Designing a helical binder for peptide deformylase

How can a helical protein grip a surface that is rich in acidic side chains and built largely from loops? That is the problem at this site on peptide deformylase from Armatimonadota, where carboxylates lie among prolines and a few aromatic and aliphatic groups. Burying a charge costs it its water, so nonpolar packing has to be reconciled with suitable polar partners.

Target sequence: MAKTAAKLTELIREGDPIVKYEGEGERILRENSKPVAQFTEDIAELVSRMETIMRDANGVGLAAPQLGILKRIFVYDAGDGFHAIINPKILQRKGEQLGVEGCLSIPGLYGDVLRANEVVVKGMDQYGNPVRLREEGLGARVIQHEFDHLEGILFIDRADPDSLRWGRGEEEGDDEDEDEGEPPSTRE

Starting binder, a 93-residue miniprotein: EEEETLEEFNKRIDKRKKRLKKYHKRLNKRMEKMLKKLEEENKKSGGKDPEVKRKIRMLKLIMKDFEKLYKEQMERYKERQEEYAEKMERLAQ

Every structure here is a model, and every verdict on binding comes from a calculation rather than a measurement. Each mutant is made from, and compared with, the best design so far, called the reference. Substitutions always refer to the binder.

1. Q: How does p.Tyr23His with p.Asp65Val compare with the starting design? A: The pair is predicted to be severely damaging. In the reference, binder Tyr23 hydrogen-bonds to the backbone of target Ala159 and lies against Pro161 and the stretch from Gly181 to Pro184. Binder Asp65 hydrogen-bonds to target Tyr21 and forms a salt bridge with target Arg30. Histidine has less reach than tyrosine, and valine cannot make aspartate's polar bonds. The mutant cannot be placed reliably on the target, and either substitution could be responsible.

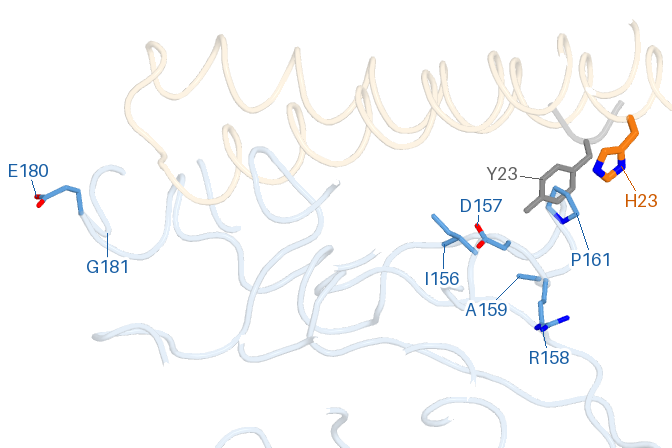
Close-up of p.Tyr23His near target Ala159, Pro161 and Gly181, with the old side chain gray, the new one orange and target residues blue. In every panel, a dashed line is a polar contact in that particular model; the description keeps to bonds found in a majority of the models.

2. Q: What follows from p.Arg16Ser and p.Lys22Arg? A: They are predicted to be tolerated, with no gain, so the reference stays. In the binder's first helix, Arg16 only grazes target Glu182, and Lys22 grazes target Asp179 and Gly181. Neither replacement keeps a steady contact. Some neighboring contacts with the target's tail also disappear, suggesting that this edge contributes little.

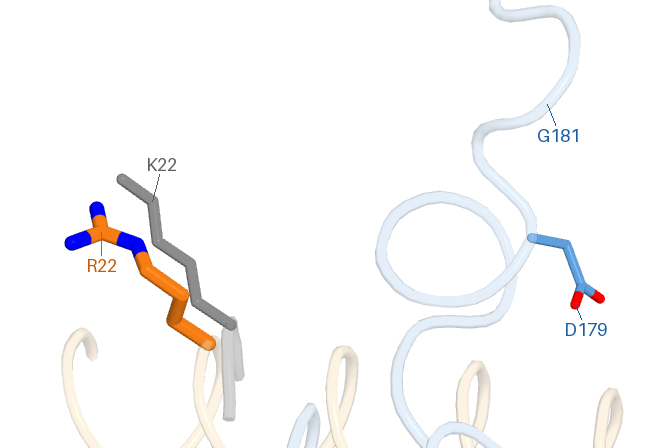
Close-up of p.Lys22Arg with target Asp179 and Gly181.

3. Q: What does p.Asp65Gln do on its own? A: The calculation disfavors it. Glutamine, in the second helix, still rests against target Tyr21 but loses the hydrogen bond to it and the salt bridge with target Arg30. Removing the charge also ends an unfavorable approach to target Glu26, but the lost bonds apparently matter more. Asp65 is retained.

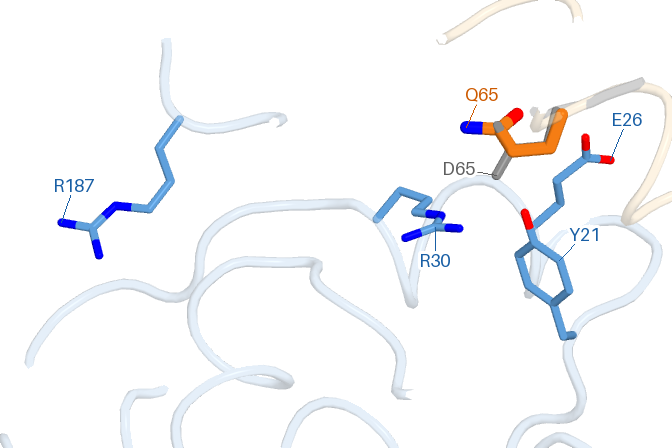
Close-up of p.Asp65Gln with target Tyr21, Glu26 and Arg30.

4. Q: How do p.Leu20Tyr and p.Tyr23Trp fare together? A: This mutant ranks higher and becomes the reference. Binder Leu20 touches target Pro184, whereas Tyr20 reaches Pro183 as well. Trp23 keeps the packing against target Pro161 and Gly181 to Pro183, though it gives up Pro184 and the hydrogen bond to Ala159. Binder Arg19 and Lys33 gain salt bridges with target Glu182 and Asp174, respectively. Aromatic faces stack well on proline rings, a plausible source of the gain, but neither substitution can be credited alone.

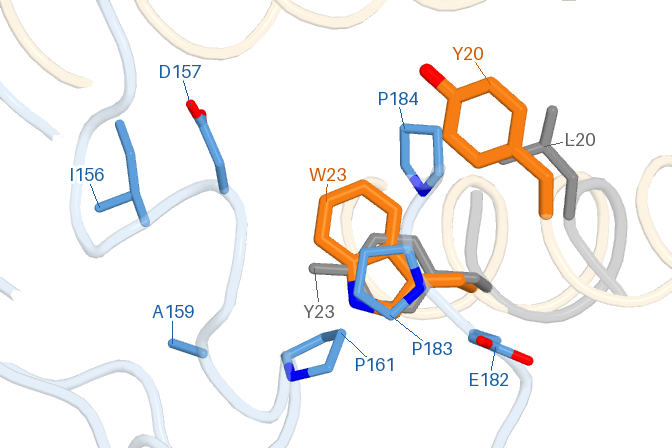
Close-up of p.Tyr23Trp and p.Leu20Tyr with target Pro161, Pro183 and Pro184.

5. Q: Where do p.Phe66Leu and p.Tyr77Lys leave the design? A: It ranks about level, and neither is kept. Binder Phe66 sits against target Ile156 and Asp157, which the smaller leucine only brushes. Lys77 loses the faint contact of Tyr77 with target Pro184. The phenyl ring's packing therefore seems to be worth little, although the paired changes could mask each other.

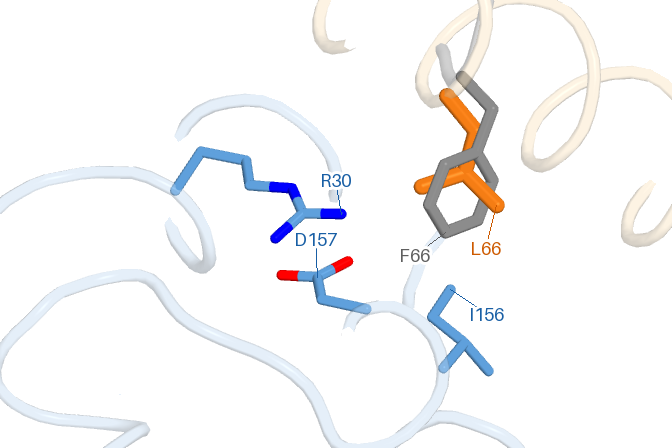
Close-up of p.Phe66Leu with target Arg30, Ile156 and Asp157.

6. Q: What is the effect of p.Tyr20Ile plus p.Arg26Glu? A: The calculation strongly disfavors the combination. Binder Arg26 normally lies on target Pro161 and forms salt bridges with the flanking Asp160 and Asp162. Glutamate would bring a negative charge to these carboxylates, while isoleucine removes the ring that meets target Pro183 and Pro184. No dependable binding arrangement emerges. Repulsion is a likely cause, but the charge reversal is not tested alone.

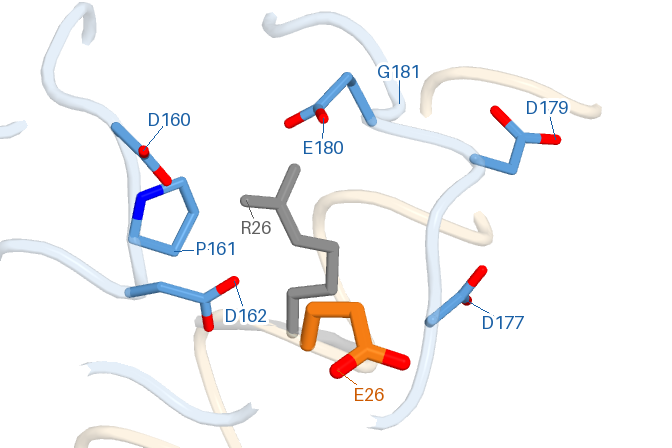
Close-up of p.Arg26Glu laid onto the reference pose, with target Asp160, Pro161 and Asp162.

7. Q: What happens with p.Arg54Ala and p.Arg57Asn? A: The mutant ranks lower and is set aside. Binder Arg54, in the second helix, hydrogen-bonds to the backbone of target Pro107, which alanine's side chain cannot do. Position 57 has no steady contact before or after. The salt bridge from binder Arg30 to target Glu171 also goes. The missing hydrogen bond may explain the decline, as may the reduced positive charge facing an acidic target.

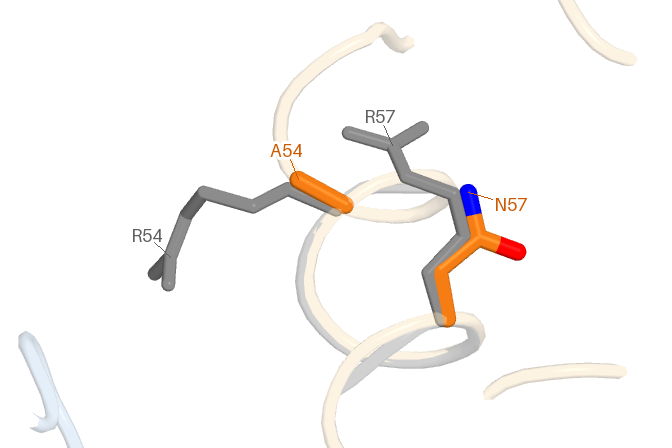
Close-up of p.Arg54Ala and p.Arg57Asn, with the old binder laid onto the new pose and no target residue near enough to draw.

8. Q: How does the calculation treat p.Arg26Phe with p.Lys55Leu? A: It ranks them far lower. Phenylalanine might cover target Pro161, but it cannot pair with Asp160 and Asp162. Leucine replaces binder Lys55, whose long side chain rests on target Trp166. The model finds no trustworthy placement for this mutant. Both mutants lacking Arg26 fall sharply, which suggests that its charge matters, though each carries another substitution.

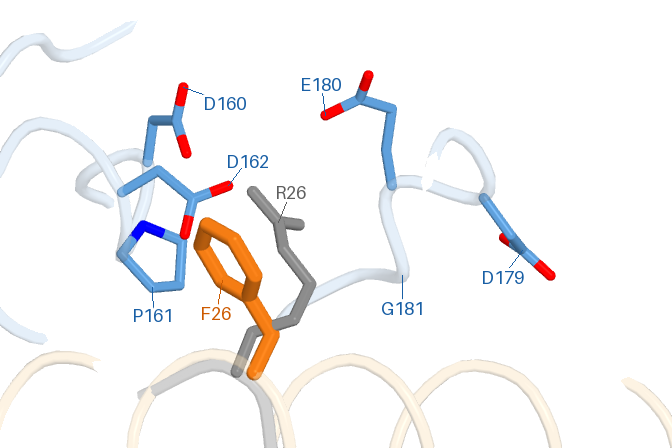
Close-up of p.Arg26Phe laid onto the reference pose, with target Asp160, Pro161 and Asp162.

9. Q: What comes of p.Leu27Met and p.Leu38Arg? A: Together they are predicted to be highly damaging. In the reference, binder Leu27 packs against target Pro161 and binder Leu38 against target Trp166. Methionine is nonpolar but more flexible, while arginine brings a charge to a hydrophobic contact. Arginine looks the more disruptive, but the mutant's position on the target is too uncertain to show this. Both leucines stay.

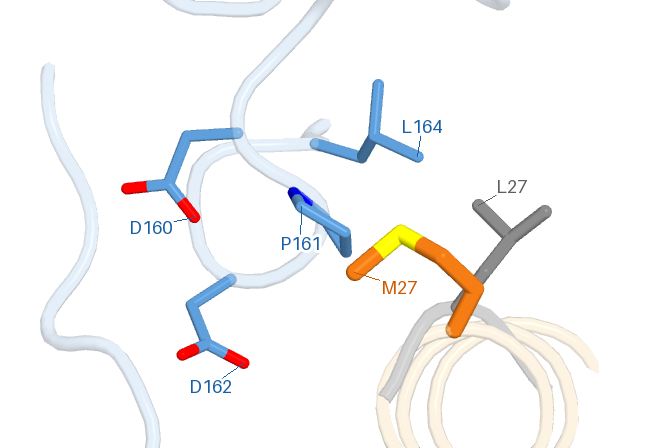
Close-up of p.Leu27Met laid onto the reference pose, with target Pro161, Asp162 and Leu164.

10. Q: What is predicted for p.Tyr77Leu? A: It is tolerated without benefit and is not adopted. Binder Tyr77 only skims target Pro184, and leucine makes no lasting contact. With lysine also accepted here in mutant 5, the position appears peripheral.

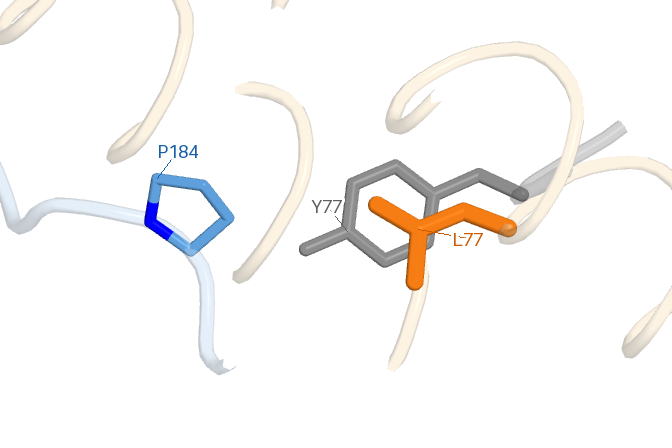
Close-up of p.Tyr77Leu with target Pro184.

11. Q: How does p.Leu61Ile rank? A: It comes out about even, leaving the reference unchanged. Binder Leu61 touches target Glu22, and isoleucine also meets target Tyr21 and Glu26. Elsewhere, binder Met58 gains contact with target Pro107, while binder Arg30 loses its salt bridge. Either aliphatic shape seems to fit, and additional contacts need not improve predicted binding.

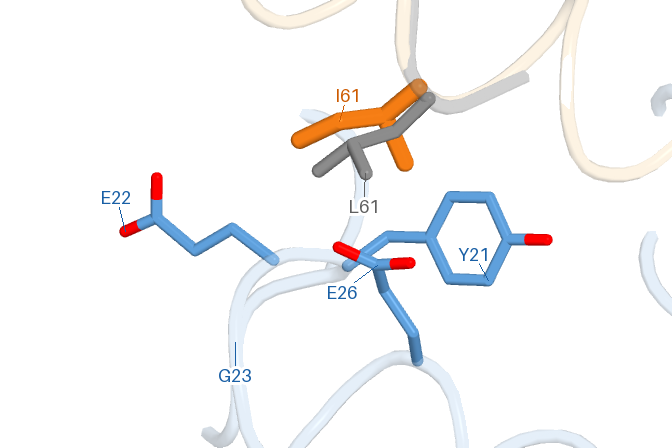
Close-up of p.Leu61Ile with target Tyr21, Glu22 and Glu26.

12. Q: What do p.Lys22Asn and p.Leu69Ala do? A: The calculation is essentially indifferent, and the pair is not carried forward. Binder Lys22 rests on target Asp179 in the current reference, and binder Leu69 only just reaches target Arg30. The shorter replacements lose these contacts, which suggests that neither position bears much load.

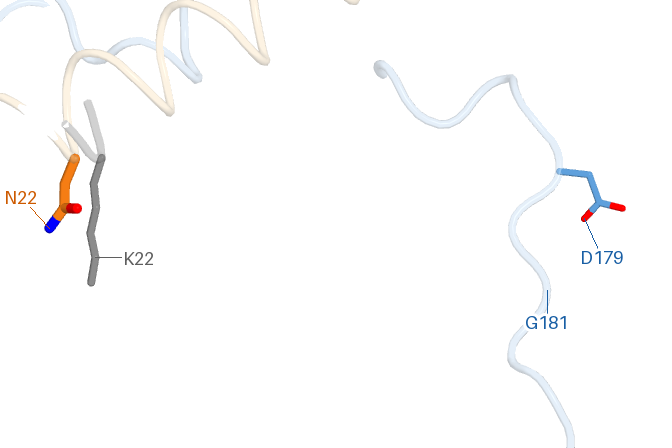
Close-up of p.Lys22Asn with target Asp179 and Gly181.

13. Q: What is the outcome of p.Arg30Met? A: It is predicted to be tolerated, with no advantage, so arginine stays. Binder Arg30 packs along target Pro161, Asp162 and Leu164, hydrogen-bonds to the Leu164 backbone and pairs with Glu171. Methionine keeps only the packing on Pro161 and Asp162, while binder Trp23 gains a hydrogen bond to the backbone of target Ala159. Arginine's polar bonds may scarcely repay the cost of shedding water, or the new bond may compensate.

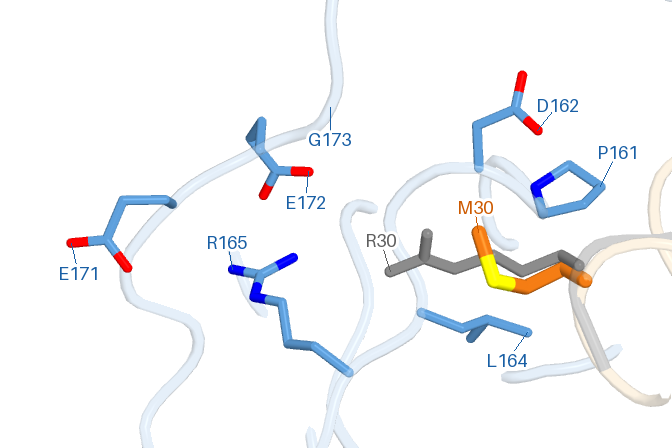
Close-up of p.Arg30Met with target Pro161, Asp162, Leu164 and Glu171.

14. Q: How does p.Phe66His fare? A: It is predicted to be advantageous and becomes the reference. Histidine gives up phenylalanine's contact with target Ile156 but stays against Asp157 and now hydrogen-bonds to it. Supplying this carboxylate with a partner, which neither phenylalanine nor leucine can do, probably explains the gain. Binder Met31 and Met58 also pick up packing on target Leu164 and Pro107, respectively. The Trp23 bond to target Ala159 appears too, but it also forms in mutants 5 and 13 without improving their rank.

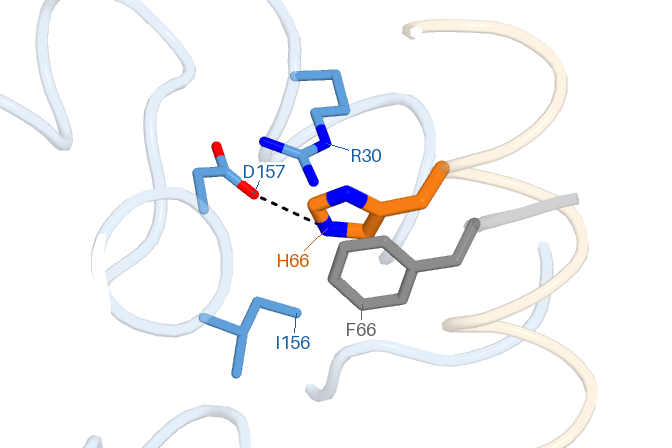
Close-up of p.Phe66His with target Arg30, Ile156 and Asp157.

15. Q: What does p.Glu3Pro change? A: The ranking hardly moves, and the substitution is not kept. Position 3 lies in a loop at the binder's amino terminus, where neither residue makes steady contact with the target. Proline has no helix interior to disrupt there.

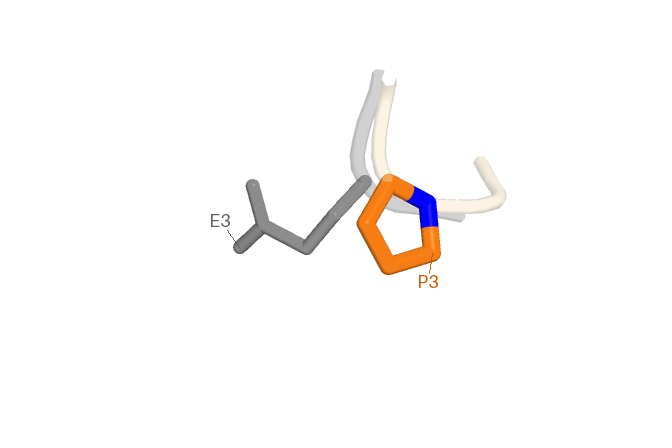
Close-up of p.Glu3Pro, with the old binder laid onto the new pose and no target residue near enough to draw.

The best design overall is mutant 14, carrying p.Leu20Tyr, p.Tyr23Trp and p.Phe66His. It ranks far above the starting design, and its interface is predicted with confidence.

Final sequence: EEEETLEEFNKRIDKRKKRYKKWHKRLNKRMEKMLKKLEEENKKSGGKDPEVKRKIRMLKLIMKDHEKLYKEQMERYKERQEEYAEKMERLAQ

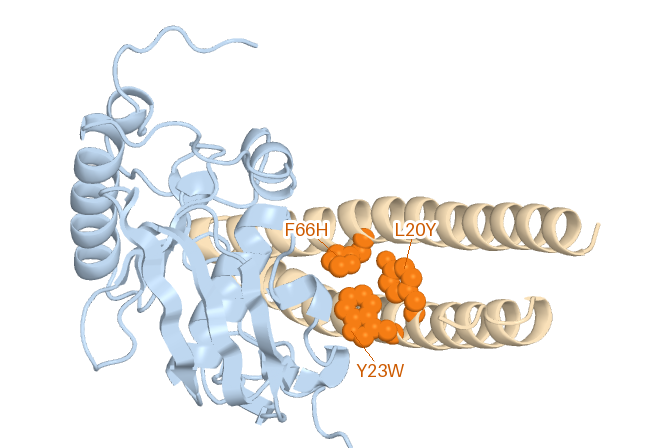
The whole final complex, with the target pale blue, the binder pale orange and the side chains that differ from the start as orange spheres.

What does this target want from a binder? Around target Pro161, the predictions favor a large aromatic at binder position 23, leucine at 27 and a positive Arg26 to meet Asp160 and Asp162. Tyr20 arrives with Trp23 but is not among the final contacts, so its own value is uncertain. Target Trp166 is covered by binder Met34, Leu38, Lys55, Met58 and Leu59, while binder Ile62 meets target Tyr21 and Ile156. These largely nonpolar patches look worth preserving, although their members are not tested singly.

The clearest preferences are polar: aspartate at binder position 65 for target Tyr21 and Arg30, and histidine at 66 for target Asp157. Binder Arg54 may also help by bonding to the Pro107 backbone. Positions 3, 16, 22, 30, 61, 69 and 77 accept the replacements tried. The predictions argue against neutralizing Asp65 and, with less certainty because the changes come in pairs, against shrinking the ring at 23, removing the positive charge at 26 or 54, or placing a charge at 38.